Client: My target is an HTH luxR-type domain-containing protein from Salinispora: MSKTDVSPTSLQIAILRSKASGKDDAAAARELHISERTLRRHLDRLTRTLGVAGRLALGIEVGQRGWLSSERIGAQHHTACGCHTLDDSP

My starting binder is this nanobody: EVQLQASGGGLVQPGGSLRLSCAASGITFSDYSMSWYRQAPGKQREVVATIIPDGETSYQDSVEGRFTISRDMAKNTVYLQMNSLKPEDTAVYFCNALDLENLGLNYWGQGTQVTVSS

Folding the sequences together gives this model.
């Protein structure tokens, strides 16, 4: 029975954010004080729970669910365009 | 406040066994990832074993099959059973609790010395 309110743990959110920032598995695992194998086990569990195959599909599904809502994958920024985004003193 | 007390270290011959304990106060273990770290003289501290809140375990490759992390929730204690000890396991061992709601917060216990010699 699949649940519509599948919720990731705080560790899984941290893993997803680390991977979305571009870190490889070793760097992400080191940042979170776990082994690479544990990191992969959590990613595999997420893919099975969400019914997706592969990390690209996982990232798309995570983004659609808003699990990383304070920071959108691939959007660079959640900028309101009214803040003159490249802000470098022009 | 989280407080962790690691104990059970000692001197053991190669091939021997030790059991480390880490008793906690201020938390219930079911909500935390509990880890054992070790630091040998002149080396970087490294994670050895972790048990996450759902009970799954994670081991450094060099200790897998020899070390077992477990916990007793009634006693609020995490254990590291170390079998088939080798001289390269000699280190100060520390326990660590990762607060899953605030991943920037780490709680460290005092270390306990494990020496594998002669």

Where is the site?

Consultant: It covers target helix residues S10, L11, A14, R30, E31, L32, R37, T38 and H42, and loop residues T9, H33, I34 and S35. All structures and outcomes here are computed predictions, not measurements. Numbering is sequential along each chain, without an antibody scheme, and residues are the binder's unless I assign them to the target.

Client: What does E56Q+L103T do in round one?

Consultant: It ranks lower than the start, which remains the working design. CDR2 loses a charge and CDR3 a leucine, but neither version docks convincingly, so contacts offer no explanation.

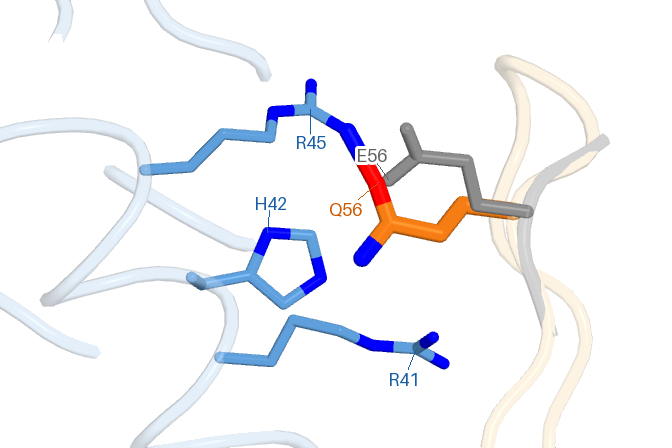
E56Q near target R41, H42 and R45 (blue), with the old side chain (gray) overlaid on the pose of the new (orange). Only one of the repeated predictions is pictured each time, with dashes for its possible hydrogen bonds; the text follows the consensus of the predictions, so the two can differ.

Client: And D54N+S58I?

Consultant: That is a predicted loss. Both swaps make CDR2 less polar, and the binder still has no reliable placement.

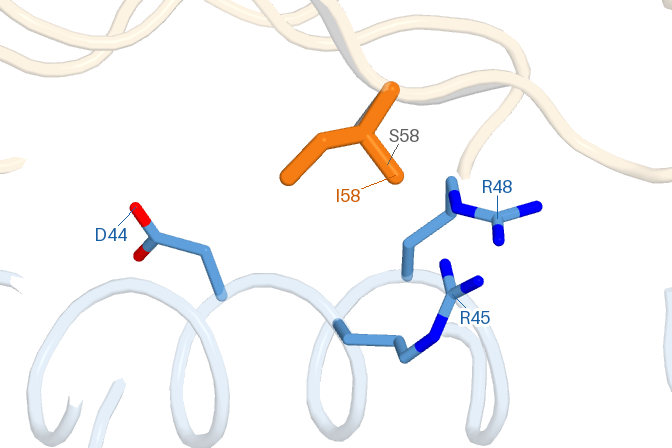
S58I near target D44, R45 and R48, with the old binder overlaid on the new pose.

Client: What about S58D+E101R?

Consultant: It brings a large predicted gain and becomes the working design. A credible pose appears, with D58 in CDR2 lying against target I34 and T38 and hydrogen-bonding to target S35, its backbone, and T38. Aspartate suits such hydroxyl and backbone donors. R101 in CDR3 makes no stable contact, though the two effects cannot be separated.

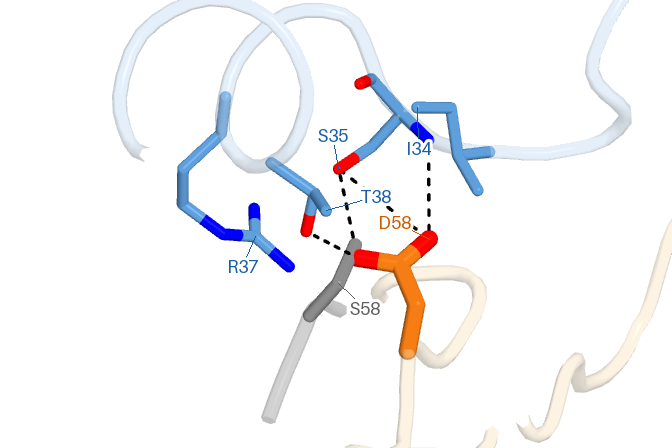
S58D with target I34, S35, R37 and T38.

Client: How does T28I+P53D fare?

Consultant: It is less likely to bind, by the model. Position 28 in CDR1 stays off the target. In CDR2, D53 gains hydrogen bonds to the backbone of target S10 and L11, where proline had no lasting contact, so the contacts leave this loss unexplained.

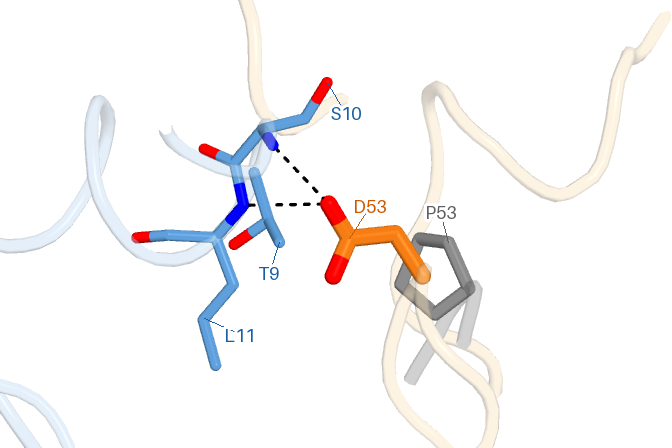
P53D with target T9, S10 and L11.

Client: And L98F+N106H, in CDR3?

Consultant: The pair ranks far lower. L98 rested on target L32 and H33, while N106 grazed that histidine; now the pose is uncertain. Phenylalanine may fit poorly in leucine's space, but either swap could be responsible.

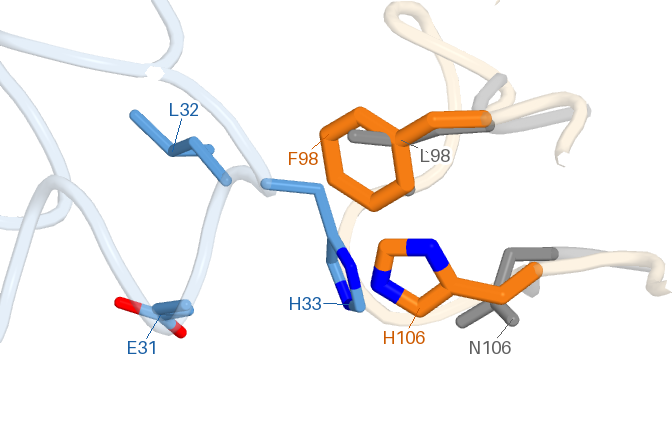
L98F+N106H with target E31, L32 and H33.

Client: What comes of F29V+I52V?

Consultant: This is expected to be a stronger binder, and both swaps carry forward. Position 29 in CDR1 has no stable contact either way. In CDR2, V52 only brushes target L11, which isoleucine pressed against. E56 also loses its salt bridge to target R45, and L103 its contact with target A14. None of that explains the gain.

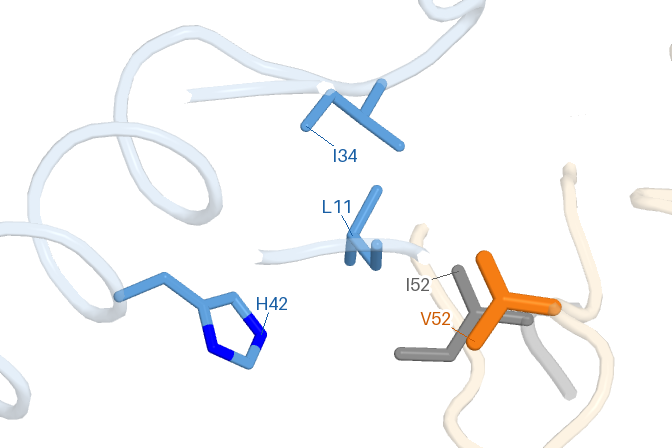
I52V with target L11, I34 and H42.

Client: And N96H+L98R?

Consultant: A large predicted loss follows, with no dependable pose. In CDR3, N96 hydrogen-bonded to target H33, and L98 covered target L32 and H33. A bulkier ring and a long, charged side chain plausibly disrupt that fit.

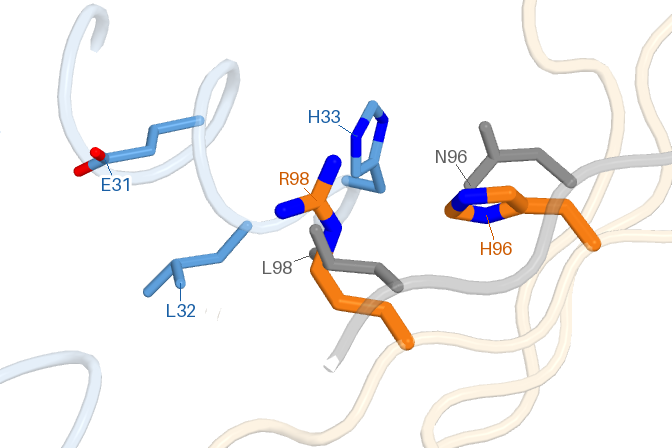
N96H+L98R with target E31, L32 and H33.

Client: What about L98T+L103M?

Consultant: It is much less likely to bind, by the model. T98 hydrogen-bonds to target H33 but gives up target L32, while M103 keeps leucine's contacts with target E31 and L32. Hydrogen bonds from N96 to target H33 and from the Y59 backbone to target R37 disappear. Leucine's shape seems to matter at 98, although every replacement comes with a second swap.

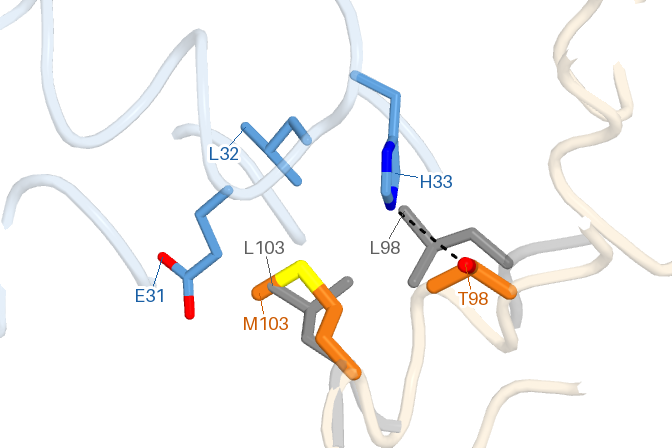
L98T+L103M with target E31, L32 and H33.

Client: And S35D+L103Y, changing the binder's own S35?

Consultant: That ranks far lower, and the docking becomes unreliable. S35 in CDR1 skimmed target H33, and L103 lay against target E31 and L32. Burying a charge or adding a large ring could be the cost.

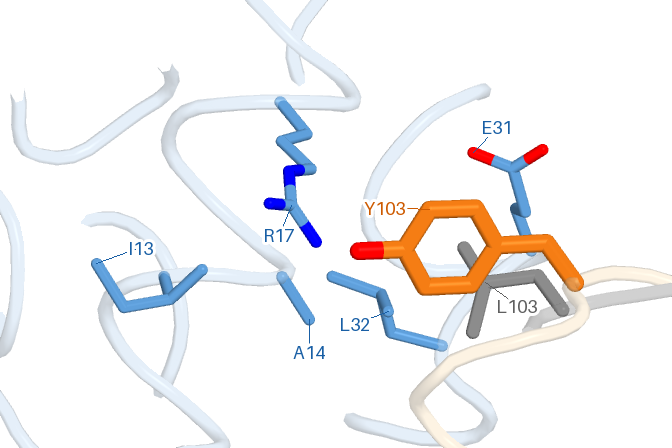
L103Y overlaid on the earlier pose, near target A14, R17, E31 and L32.

Client: How about E56D+L103Y?

Consultant: It is expected to be a much weaker binder. D56 keeps the salt bridge to target R41 and hydrogen bond to target H42, adding a bridge to target R45. Y103 retains target E31 and L32 and reaches A14 too. Only the Y59 backbone bond to target R37 is lost, which hardly explains so large a drop.

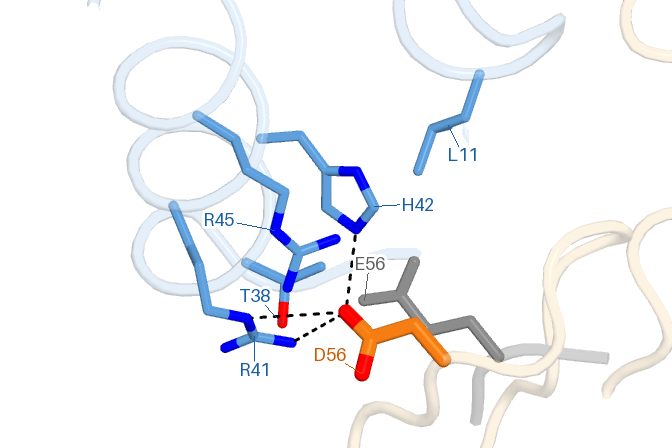
E56D with target R41, H42 and R45.

Client: What does P53D+G104D do?

Consultant: It ranks higher and becomes the working design. D53 hydrogen-bonds to target S10, which proline merely grazed, while D104 in CDR3 has no stable partner. Y37 loses a hydrogen bond to target H33, and D58 its contact with target I34. The new bond may help, but P53D also features in an earlier loss, so its companion swap or background probably matters.

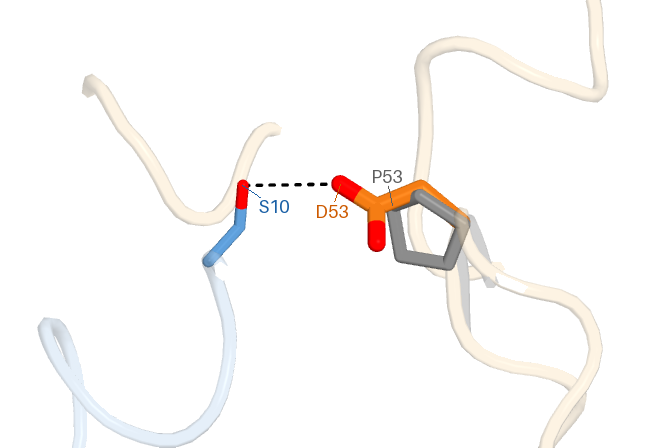
P53D with target S10.

Client: And D58V+L103M?

Consultant: This round gives a large predicted loss. V58 still touches target T38 but cannot make aspartate's hydrogen bonds to target S35 and T38, and E64 loses its salt bridge to target R37. M103 preserves leucine's contacts, so I suspect the missing polar bonds, without clearing methionine.

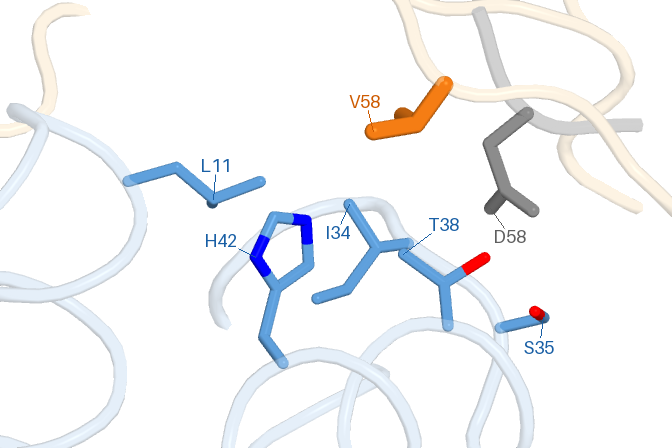
D58V with target I34, S35 and T38.

Client: What about V52L+D104S?

Consultant: It ranks about level, so the working design stays. Leucine meets target L11 as valine does, and position 104 remains unengaged. Y37 regains its bond to target H33, and D58 its contact with target I34, without evident benefit.

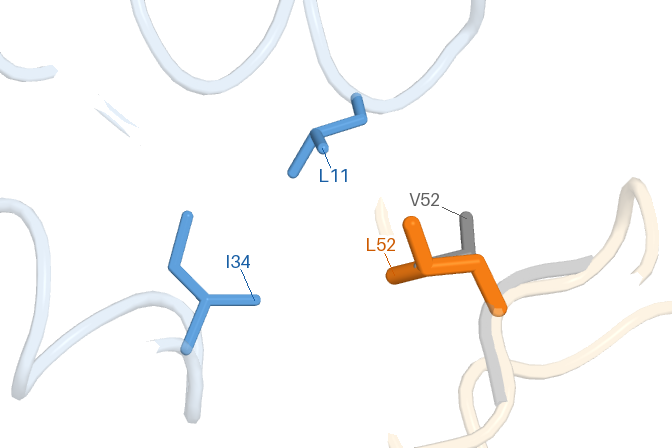
V52L with target L11 and I34.

Client: And L100S+N106Y?

Consultant: By the model, binding is much less likely, and no clear pose remains. L100 in CDR3 spanned target S10, L11 and A14, while N106 lightly touched target H33. Serine is probably too small and polar for that mostly hydrophobic patch, though tyrosine may contribute.

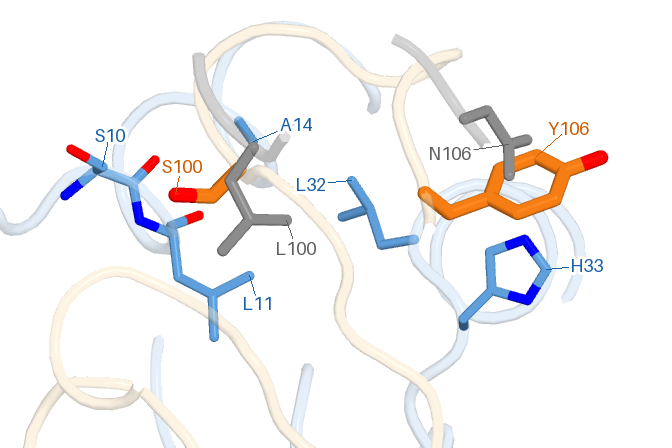
L100S+N106Y with target S10, L11, A14, L32 and H33.

Client: How does T50L+L100K fare?

Consultant: It ranks far lower, again without a trustworthy pose. In CDR2, leucine lacks the hydroxyl that T50 can offer the backbone of target H33. Lysine brings a charge to where L100 covered target L11 and A14. Either could hurt.

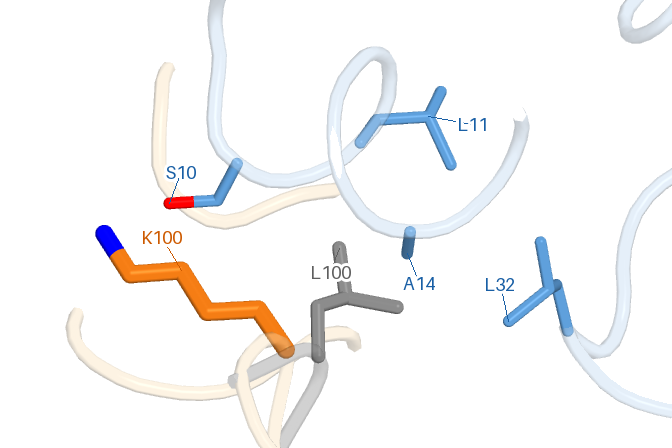
L100K overlaid on the earlier pose, near target S10, L11, A14 and L32.

Client: And D53E+L103K?

Consultant: The expectation is a weaker binder. E53 keeps the hydrogen bond to target S10, but L100 slips off that serine. K103 touches target E31 without a salt bridge and loses target L32, suggesting that hydrophobic contact is worth more here than an opposite charge.

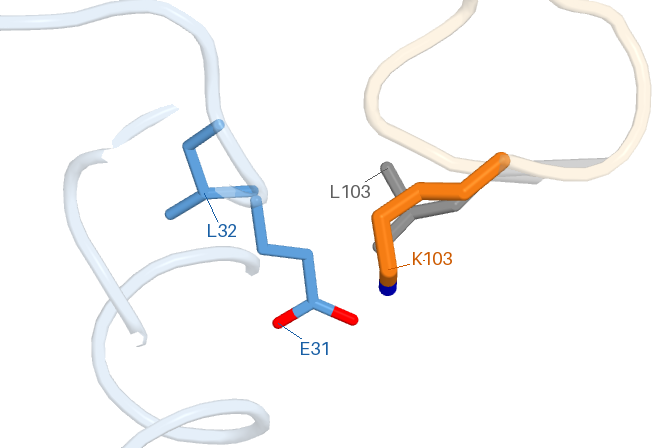
L103K with target E31 and L32.

Client: What comes of D53Y+E56N?

Consultant: The predicted loss is large. Y53 still hydrogen-bonds to target S10, but N56 abandons target H42 and only brushes target T9. T50 loses its bond to the backbone of target H33, and D58 its bonds to target S35. New contacts from framework Y37 and V47 apparently cannot compensate.

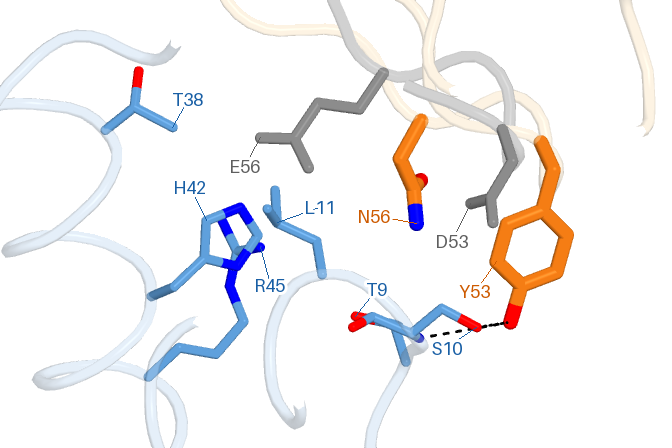
D53Y+E56N with target T9, S10 and H42.

Client: And V52F+D58S?

Consultant: That is expected to bind much more weakly. F52 reaches target I34 as well as L11, the pose shifts, and S58 keeps only a hydrogen bond to target T38. T50, E56 and E64 lose their bonds to target H33, H42 and R37, respectively. The ring may push CDR2 out of position, or serine may anchor it less well.

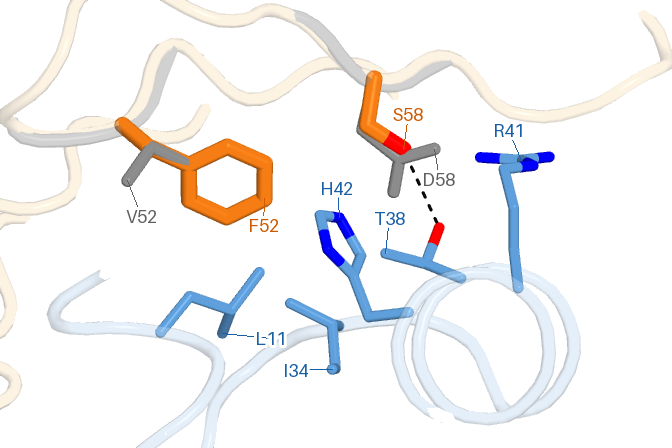
V52F+D58S near target L11, I34 and T38, with the old binder overlaid on the new pose.

Client: What about D53P+D58S?

Consultant: Restoring these starting residues ranks far lower. P53 loses the hydrogen bond to target S10, and L100 its contact there. Yet S58 keeps the bonds to target S35 and T38, so contacts explain this only partly. Aspartate's charge may strengthen those bonds or complement the nearby target arginines.

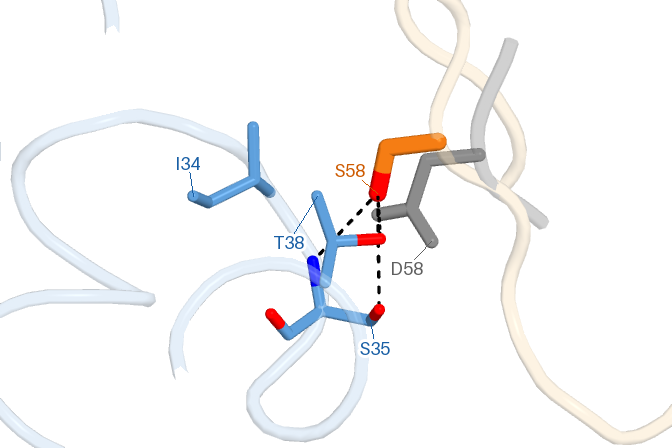
D58S with target I34, S35 and T38.

Client: Which design is best overall?

Consultant: The one carrying F29V+I52V+P53D+S58D+E101R+G104D, which ranks far above the start and has a confidently predicted interface: EVQLQASGGGLVQPGGSLRLSCAASGITVSDYSMSWYRQAPGKQREVVATIVDDGETDYQDSVEGRFTISRDMAKNTVYLQMNSLKPEDTAVYFCNALDLRNLDLNYWGQGTQVTVSS

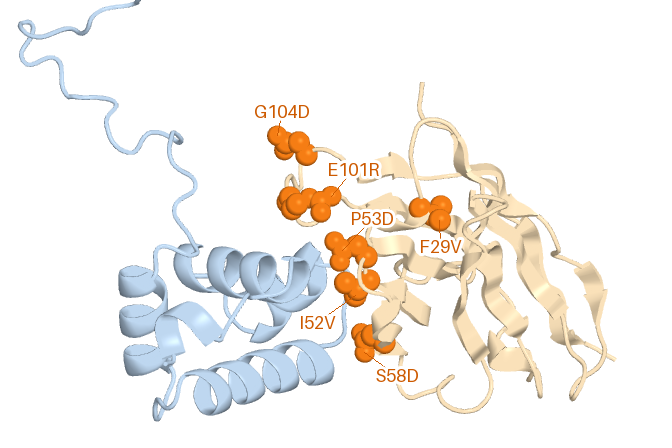
The final complex, with the target pale blue, the binder pale orange and side chains changed from the start as orange spheres.

Client: What does this target want from a binder?

Consultant: The predictions favor a largely polar CDR2: aspartate at 58 for target S35 and T38, glutamate at 56 for target H42, threonine at 50 for the backbone of target H33, and a hydrogen-bonding residue such as aspartate at 53 for target S10. Valine or leucine at 52 covers target L11.

In CDR3, they favor leucines: L98 on target L32 and H33, L100 on target S10, L11 and A14, and L103 on target E31 and L32. N96 hydrogen-bonds to target H33, framework Y37 rests against it, and framework D61 and E64 form salt bridges with target R37.

They disfavor polar, charged or aromatic replacements for those leucines, and removing the acids at 56 and 58. Because the swaps come in pairs, each preference is an inference, and extra contacts alone do not ensure a predicted gain.